A phenylalanine projects from a loop beside a largely hydrophobic helical face, and it is the landmark of this site on a cyclic nucleotide-binding domain protein from Bacteroidota. The binder set against it is a helical miniprotein of 80 residues.

Target sequence: MSRFELFLKYPLFKGMSMDELFPLLTKVSLDFDNYTAGDLIFNKDIVCENLVFLLDGQVELENEQKEKRIAQGPELIVYTRLFGRKRNMPLTARALDNCSIMQIDRKSLLFLMRNSQTVLCNYLDLISDMIA

Starting binder sequence: MKTFFEFLSSGSSESRAERALERFLSVRIGNDLSDEEYERLKELVERFKEIVDNFDKGKITDDDLEDLFDELIDEIEELQ

A model of the two together, with the target as the first chain:
């Protein structure tokens, strides 16, 4: 499976073909990072500038109410706080093992939505989960 | 006035965007919305539907999307 085919597993890209998705992804900046157990990945106090995709590994997530859960890749773990008045990270994340992360900035998300109705509608669906 | 459910029902089977918005608002179902809150959400739904309907015309800008999602996210945050 190509590296890009894994992205079709994420809700943001659900229902797309690789023929639709690959050309768009080649036109945006994708930031990849790796972490080891115990690493702080990001803190709720910093400004949220990116979508954060957990590609592989386990991460402990703590929300603003101090509630904790374990996320296992593949999972889109940050998709809010890119818009609106509240722009801090919604979670603190700490690696529990060897983790890989991919990030897409706000400008790239806007590009994807402007160039794919599927991404636009998927993102709306994702933010509707904020209140569920 | 028509309830927000009646508005959604008139177009709810036609687009994925409408279904996503219907799901979004179902969490707040029960007539808890003030008349002002209802009108704000109705306007946002109309703008989103217009953007989706006009997608193939190639006229959607980053500013259009930013304005929409800024307002939508702020409204969601206020409803919590």

Every structure and every effect on binding described here is a computed estimate, not a measurement. Each step mutates the working design, the best binder so far, and is judged against it. Residues numbered up to 80 belong to the binder, and all higher numbers to the target.

## Step 1: Position 69

Consider Phe69 to Leu. Relative to the working design, predicted affinity is about the same. From helix 4, the phenyl ring rests among the target's Phe83, Met113, Leu120, Tyr123, Leu124 and Ile127, whereas the smaller leucine reaches only Phe83 and Met113. A new hydrogen bond from Arg28 to the Ile127 backbone may offset the lost packing. Phe69 is retained.

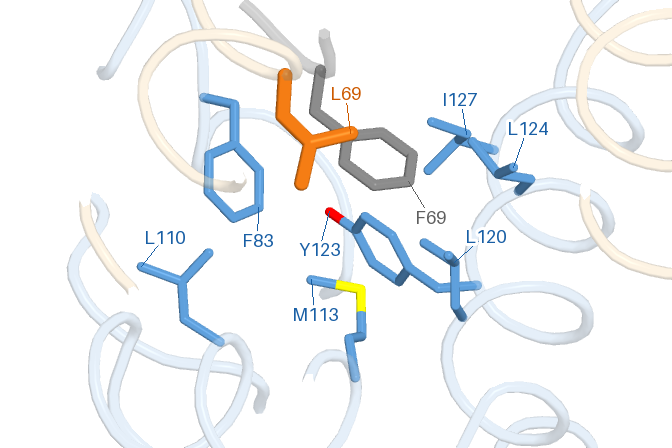
Phe69 to Leu, with the old side chain gray, the new one orange and target residues, including Phe83, Met113 and Leu124, blue. Each close-up shows one of several predicted models, with close polar atoms joined by dashes; the text goes by what most predictions agree on, which may be fewer bonds.

## Step 2: Positions 16, 48 and 69

Arg16 to Asn, Phe48 to Ile and Phe69 to Glu are together predicted to impair binding severely. The binder can no longer be placed reliably. Arg16 had hydrogen-bonded to Asn122, and both phenylalanines had covered Leu120 and Leu124. Burying a carboxylate in this oily patch is a plausible cause, though the other mutations may contribute.

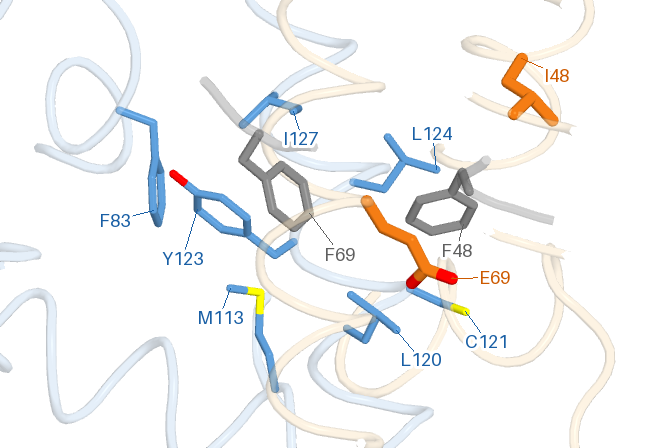
Phe69 to Glu and Phe48 to Ile, superimposed on the earlier pose near target Phe83, Leu120 and Leu124.

## Step 3: Position 55

With Phe55 to Met, the modelled interaction is likely better than that of the working design. The ring on helix 3 lay along the target from Arg114 to Gln117. Methionine keeps Arg114 and Gln117, leaves Asn115 and Ser116, and reaches Leu120, presumably because a flexible chain can bend toward the hydrophobic patch. Met55 is carried forward.

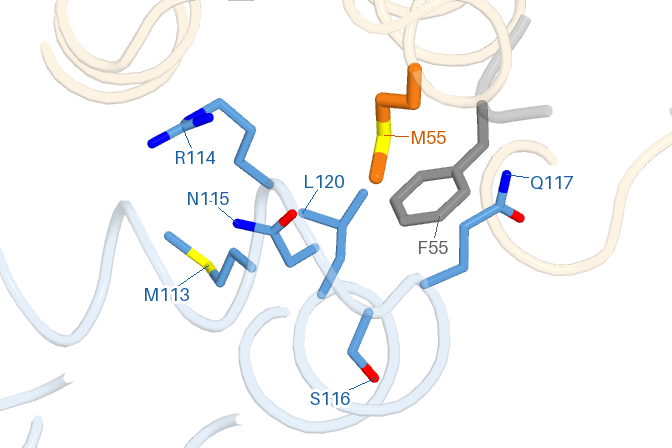
Phe55 to Met beside target Arg114, Gln117 and Leu120.

## Step 4: Positions 21, 70 and 74

Take Leu21 to Phe, Asp70 to Glu and Asp74 to Asn. Predicted affinity falls. Phe21 meets Leu124 as leucine did, and Glu70 keeps its bonds to Gly84 and Arg87 while adding Phe83 and a salt bridge to Arg106. The neutral Asn74 holds the Arg85 backbone but loses the salt bridge and the packing on Gly84. These mixed changes identify no single cause, and none is kept.

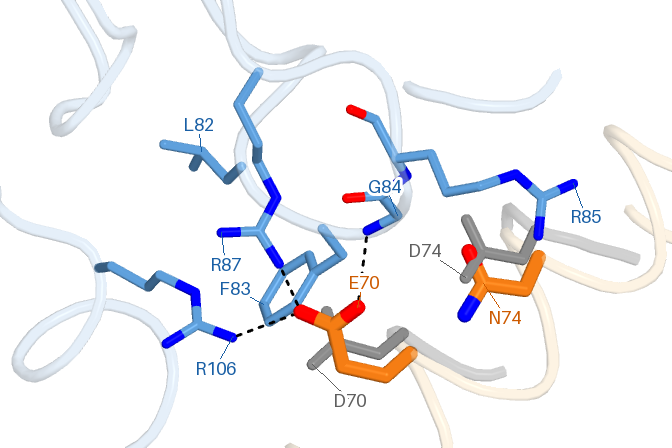
Asp70 to Glu and Asp74 to Asn near target Gly84, Arg85, Arg87 and Arg106.

## Step 5: Positions 63, 65 and 77

Asp63 to Glu, Leu65 to Met and Glu77 to Asp probably improve binding, according to the prediction. On helix 4, Met65 preserves the contacts of leucine with Leu110, Met113 and Arg114 and extends to Leu120. Position 63 gives up a salt bridge to Lys107, and position 77 a marginal contact with Lys86. Elsewhere, Ile60 gains a backbone hydrogen bond to Arg114. Fuller hydrophobic packing may explain the gain, but Met65 is not tested alone. All three mutations enter the working design.

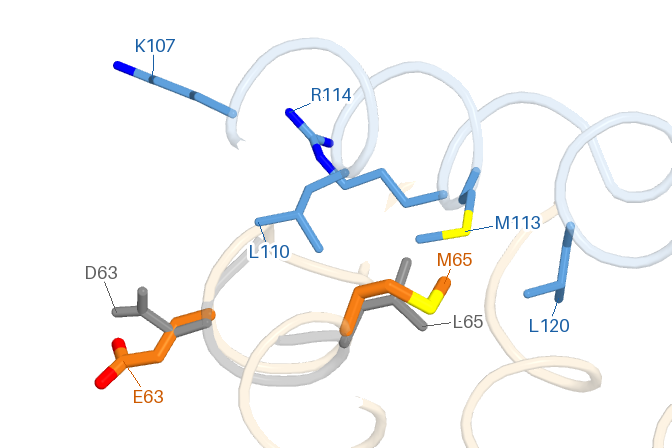
Leu65 to Met and Asp63 to Glu near target Lys107, Leu110, Met113 and Leu120.

## Step 6: Positions 17, 66 and 73

For Ala17 to Val, Glu66 to Asp and Ile73 to Met, computed binding is likely weaker. Valine presses on Gln117, Leu120 and Cys121, which alanine only grazed, but Leu21 and Phe24 lose Leu124, so the added bulk may lift helix 2. Asp66 still pairs with Arg106 without packing against it, and Met73 keeps Phe83 but leaves Gly84. The set is discarded.

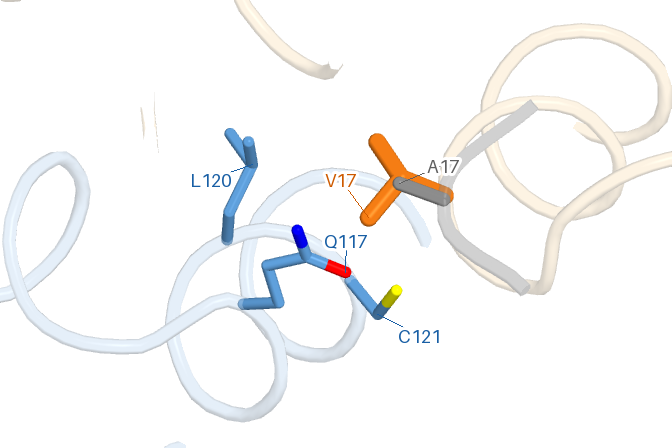
Ala17 to Val facing target Gln117, Leu120 and Cys121.

## Step 7: Positions 20, 23, 24 and 55

Consider Ala20 to Pro, Arg23 to Lys, Phe24 to Tyr and Met55 to Phe. Predicted affinity drops sharply, and no dependable complex emerges. Proline may distort helix 2 where alanine met Cys121, while tyrosine brings a hydroxyl to a ring that lay on Leu124, Ile127 and Ser128. Lysine keeps the charge that paired with Asp125, and Phe55 undoes the gain of step 3.

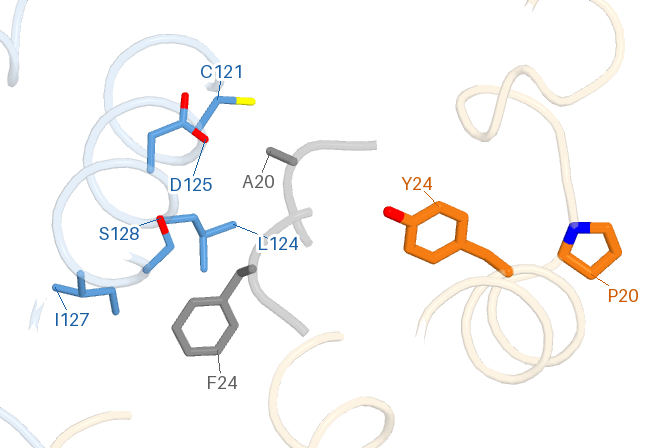
Phe24 to Tyr and Ala20 to Pro, overlaid on the earlier pose beside target Cys121, Leu124 and Ile127.

## Step 8: Positions 24, 28, 65 and 69

Phe24 to Ile, Arg28 to Leu, Met65 to Leu and Phe69 to Leu are expected to weaken binding greatly. The docking becomes uncertain. Leucine at 28 cannot supply the hydrogen bonds that arginine made to the backbone at Ile127 and Ser128, and the other mutations shorten side chains covering the hydrophobic face. Leu69 was tolerated alone, so the losses may be cumulative.

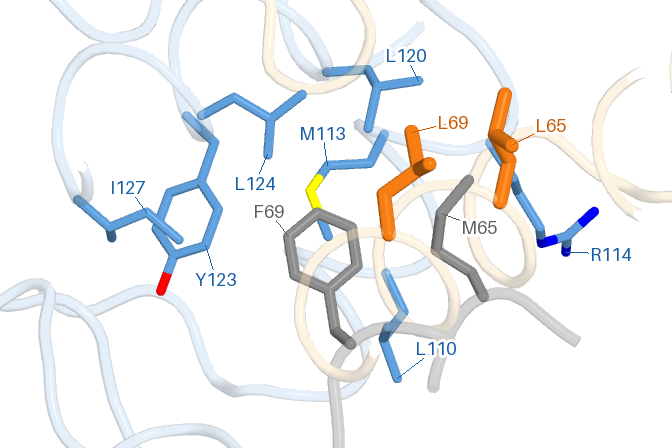
Phe69 to Leu and Met65 to Leu, placed on the earlier pose near target Met113, Leu120 and Leu124.

## Step 9: Positions 17, 48, 74 and 78

With Ala17 to Asn, Phe48 to Ala, Asp74 to Glu and Glu78 to Arg, the modelled interaction is likely far worse. Ala48 scarcely reaches Leu124 and abandons Leu120, while Asn17 finds no stable partner. Both salt bridges to Arg85 disappear, and Arg78 may repel it. The binder shifts, bringing Phe4 onto Leu124 and taking Arg16 off Thr118 and Cys121, perhaps because the missing ring leaves a gap.

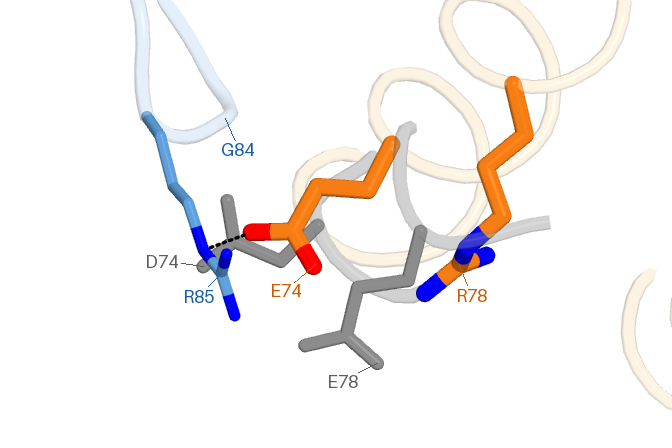
Asp74 to Glu and Glu78 to Arg beside target Gly84 and Arg85.

## Step 10: Positions 28, 62 and 65

Take Arg28 to Tyr, Asp62 to Phe and Met65 to Lys. Predicted affinity is much lower, with no trustworthy binding arrangement. Tyrosine replaces the arginine that bonded to the target backbone, and Phe62 cannot form the salt bridge to Arg114. Lys65 would put a positive charge among Leu110, Met113 and Leu120, close to that same target arginine, which is probably costly.

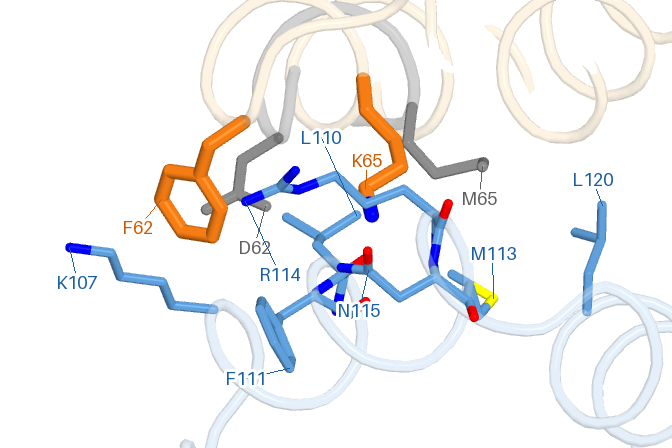
Met65 to Lys and Asp62 to Phe, superimposed on the earlier pose near target Leu110, Met113 and Arg114.

## Step 11: Positions 27, 48, 52 and 70

Val27 to Ala, Phe48 to Lys, Val52 to Met and Asp70 to Arg are predicted to damage binding badly. The model finds no convincing placement. Lys48 offers a charge to Leu120 and Leu124, and Arg70 reverses the charge that paired with Arg106, so either could be responsible. The valines had played smaller parts, Val27 resting on Ser128 and Val52 brushing Gln117 and Leu120.

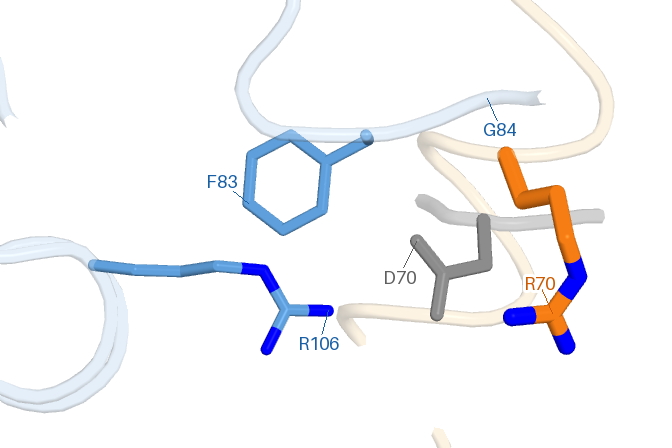
Asp70 to Arg near target Phe83, Gly84 and Arg106.

## Step 12: Positions 27, 31, 74 and 78

For Val27 to Arg, Asn31 to Lys, Asp74 to Asn and Glu78 to Asp, computed binding is likely stronger. From helix 2, Arg27 adds a hydrogen bond to Ser128 and a salt bridge to Asp129, neither possible for valine. Asn74 loses its ionic link to Arg85 but keeps the backbone bond, while Asp78 maintains the charge pairing. Lys31, in a loop, has no lasting contact. Arg27 is the most plausible contributor, although it is not isolated, and all four are carried forward.

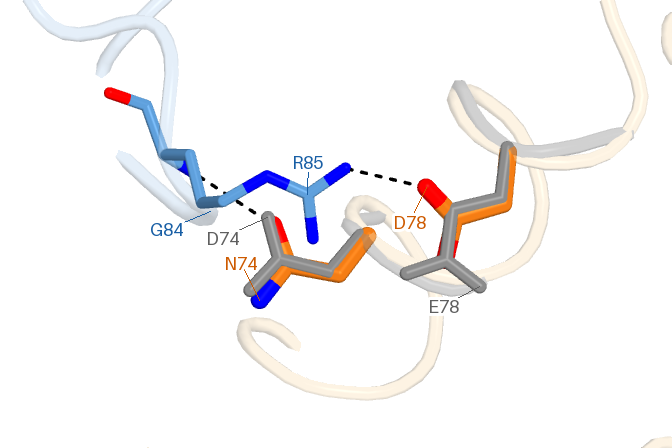
Asp74 to Asn and Glu78 to Asp beside target Gly84 and Arg85.

## Step 13: Positions 28, 55, 62 and 74

Consider Arg28 to Leu, Met55 to Ala, Asp62 to Glu and Asn74 to Asp. Expected affinity is lowered. Alanine withdraws from Arg114, Gln117 and Leu120, and Glu62 pairs with Lys107 instead of Arg114. Leu28 trades Ser128 for Ile131, and Arg27 loses its hydrogen bond to Ser128. The restored salt bridge from Asp74 to Arg85 apparently does not compensate, and the working design stands.

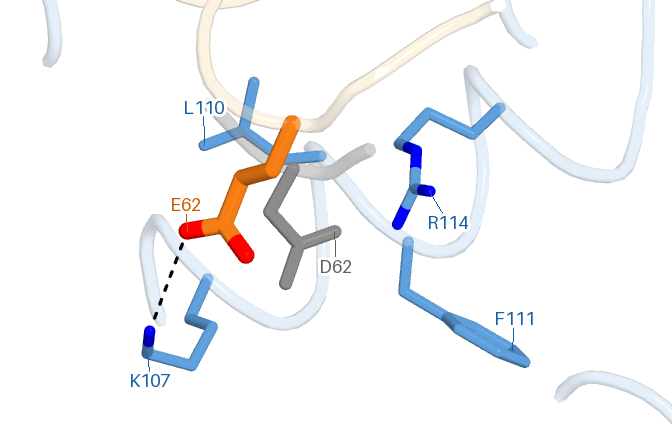
Asp62 to Glu near target Lys107, Leu110 and Arg114.

## Step 14: Position 66

Glu66 to Ala probably makes little difference to predicted binding. Alanine still touches Leu110 but loses both the packing and the salt bridge with Arg106. That ion pair thus seems dispensable, perhaps because water competes for it or because Asp70 can also serve Arg106. Glu66 remains.

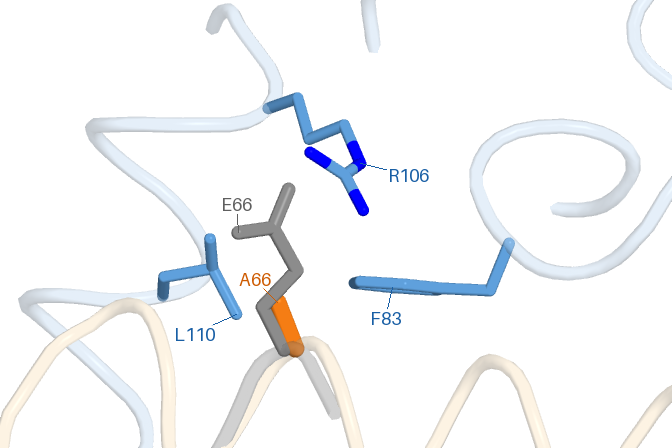
Glu66 to Ala beside target Phe83, Arg106 and Leu110.

## Step 15: Positions 20, 62, 69 and 73

With Ala20 to Ile, Asp62 to Glu, Phe69 to Leu and Ile73 to Met, the modelled interaction is likely much poorer. Ile20 gains Leu124, and Met73 exchanges Gly84 for Ile127 and Met130. However, Glu62 loses the bridge to Arg114, Leu69 releases Leu120, Leu124 and Ile127, and Met55 also slips off Leu120. New packing at the edges seems a poor substitute for coverage of the centre.

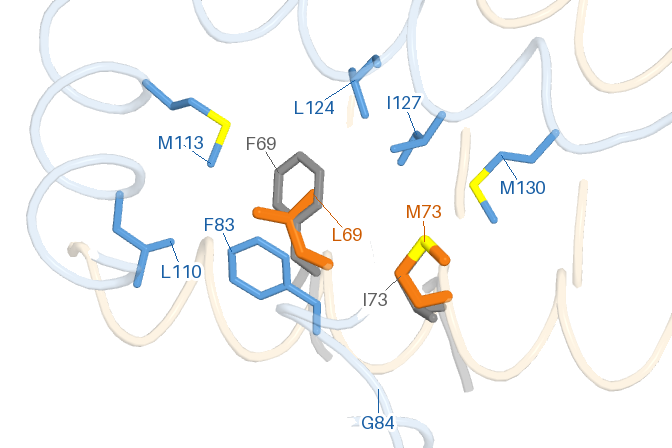
Phe69 to Leu and Ile73 to Met among target Phe83, Leu124, Ile127 and Met130.

## Step 16: Positions 56, 66, 69 and 78

Take Asp56 to Ile, Glu66 to Gln, Phe69 to Leu and Asp78 to Ile. Predicted affinity falls steeply, and the binder's position is unresolved. The acids that paired with Arg106 and Arg85 are gone, along with the central ring and Asp56, which only skimmed Gln117. Since losing Glu66 or Phe69 alone mattered little, the cause may be the combination or the uncompensated Arg85.

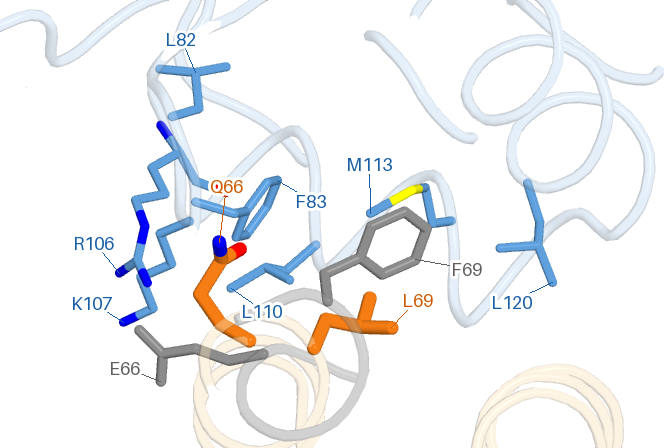
Phe69 to Leu and Glu66 to Gln, overlaid on the earlier pose near target Phe83, Arg106 and Met113.

## Step 17: Positions 23, 56, 60 and 66

Arg23 to Gln, Asp56 to Arg, Ile60 to Leu and Glu66 to Leu are predicted to impair binding. Gln23 cannot form the salt bridge to Asp125, Arg56 finds no partner, and Leu60 loses the backbone hydrogen bond to Arg114. Leu66 swaps its salt bridge for packing on Phe83, while Met65 leaves Leu120. Given step 14, the losses away from position 66 are the likelier explanation. None is adopted.

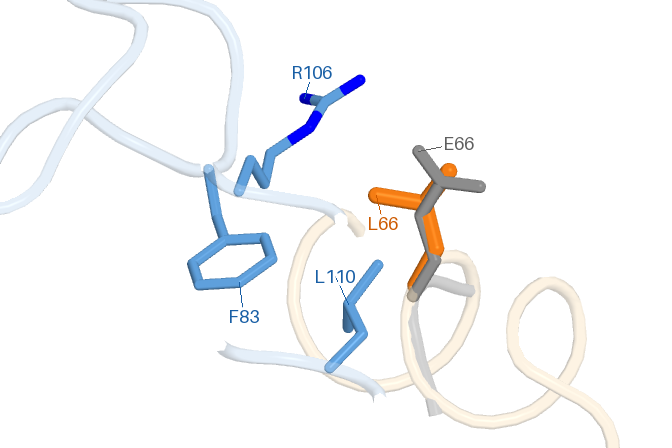
Glu66 to Leu beside target Phe83, Arg106 and Leu110.

## The resulting design

The best binder is that of step 12, which also carries the mutations of steps 3 and 5. Its predicted binding is far better than that of the starting design, and its interface is modelled with confidence.

Final binder sequence: MKTFFEFLSSGSSESRAERALERFLSRRIGKDLSDEEYERLKELVERFKEIVDNMDKGKITDEDMEDLFDELINEIDDLQ

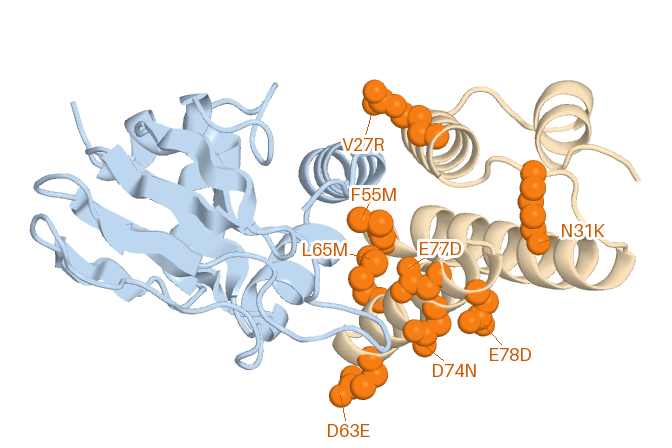
The final complex, with the target pale blue, the binder pale orange and side chains that differ from the start as orange spheres.

The predictions favor continuous hydrophobic cover of the target's Phe83, Met113, Leu120, Leu124 and Ile127. The binder supplies it through phenylalanines at 24, 48 and 69, isoleucine at 73, and flexible methionines at 55 and 65 that both reach Leu120. Of the mutations kept, only Met55 is shown to help by itself. Small alanines at 17 and 20 appear to suit the close approach of helix 2.

Around this centre, the predictions favor complementary charge: arginines at 23 and 27 for the target's Asp125 and Asp129, and aspartates at 62, 70 and 78 for Arg114, Arg106, Arg87 and Arg85. Position 74 can be a neutral hydrogen-bonding residue, and 66 need not be charged. The changes to avoid, judged mostly from combined mutations, are charges in the hydrophobic centre, several shortened core side chains at once, proline in helix 2, and positive residues facing the target's arginines.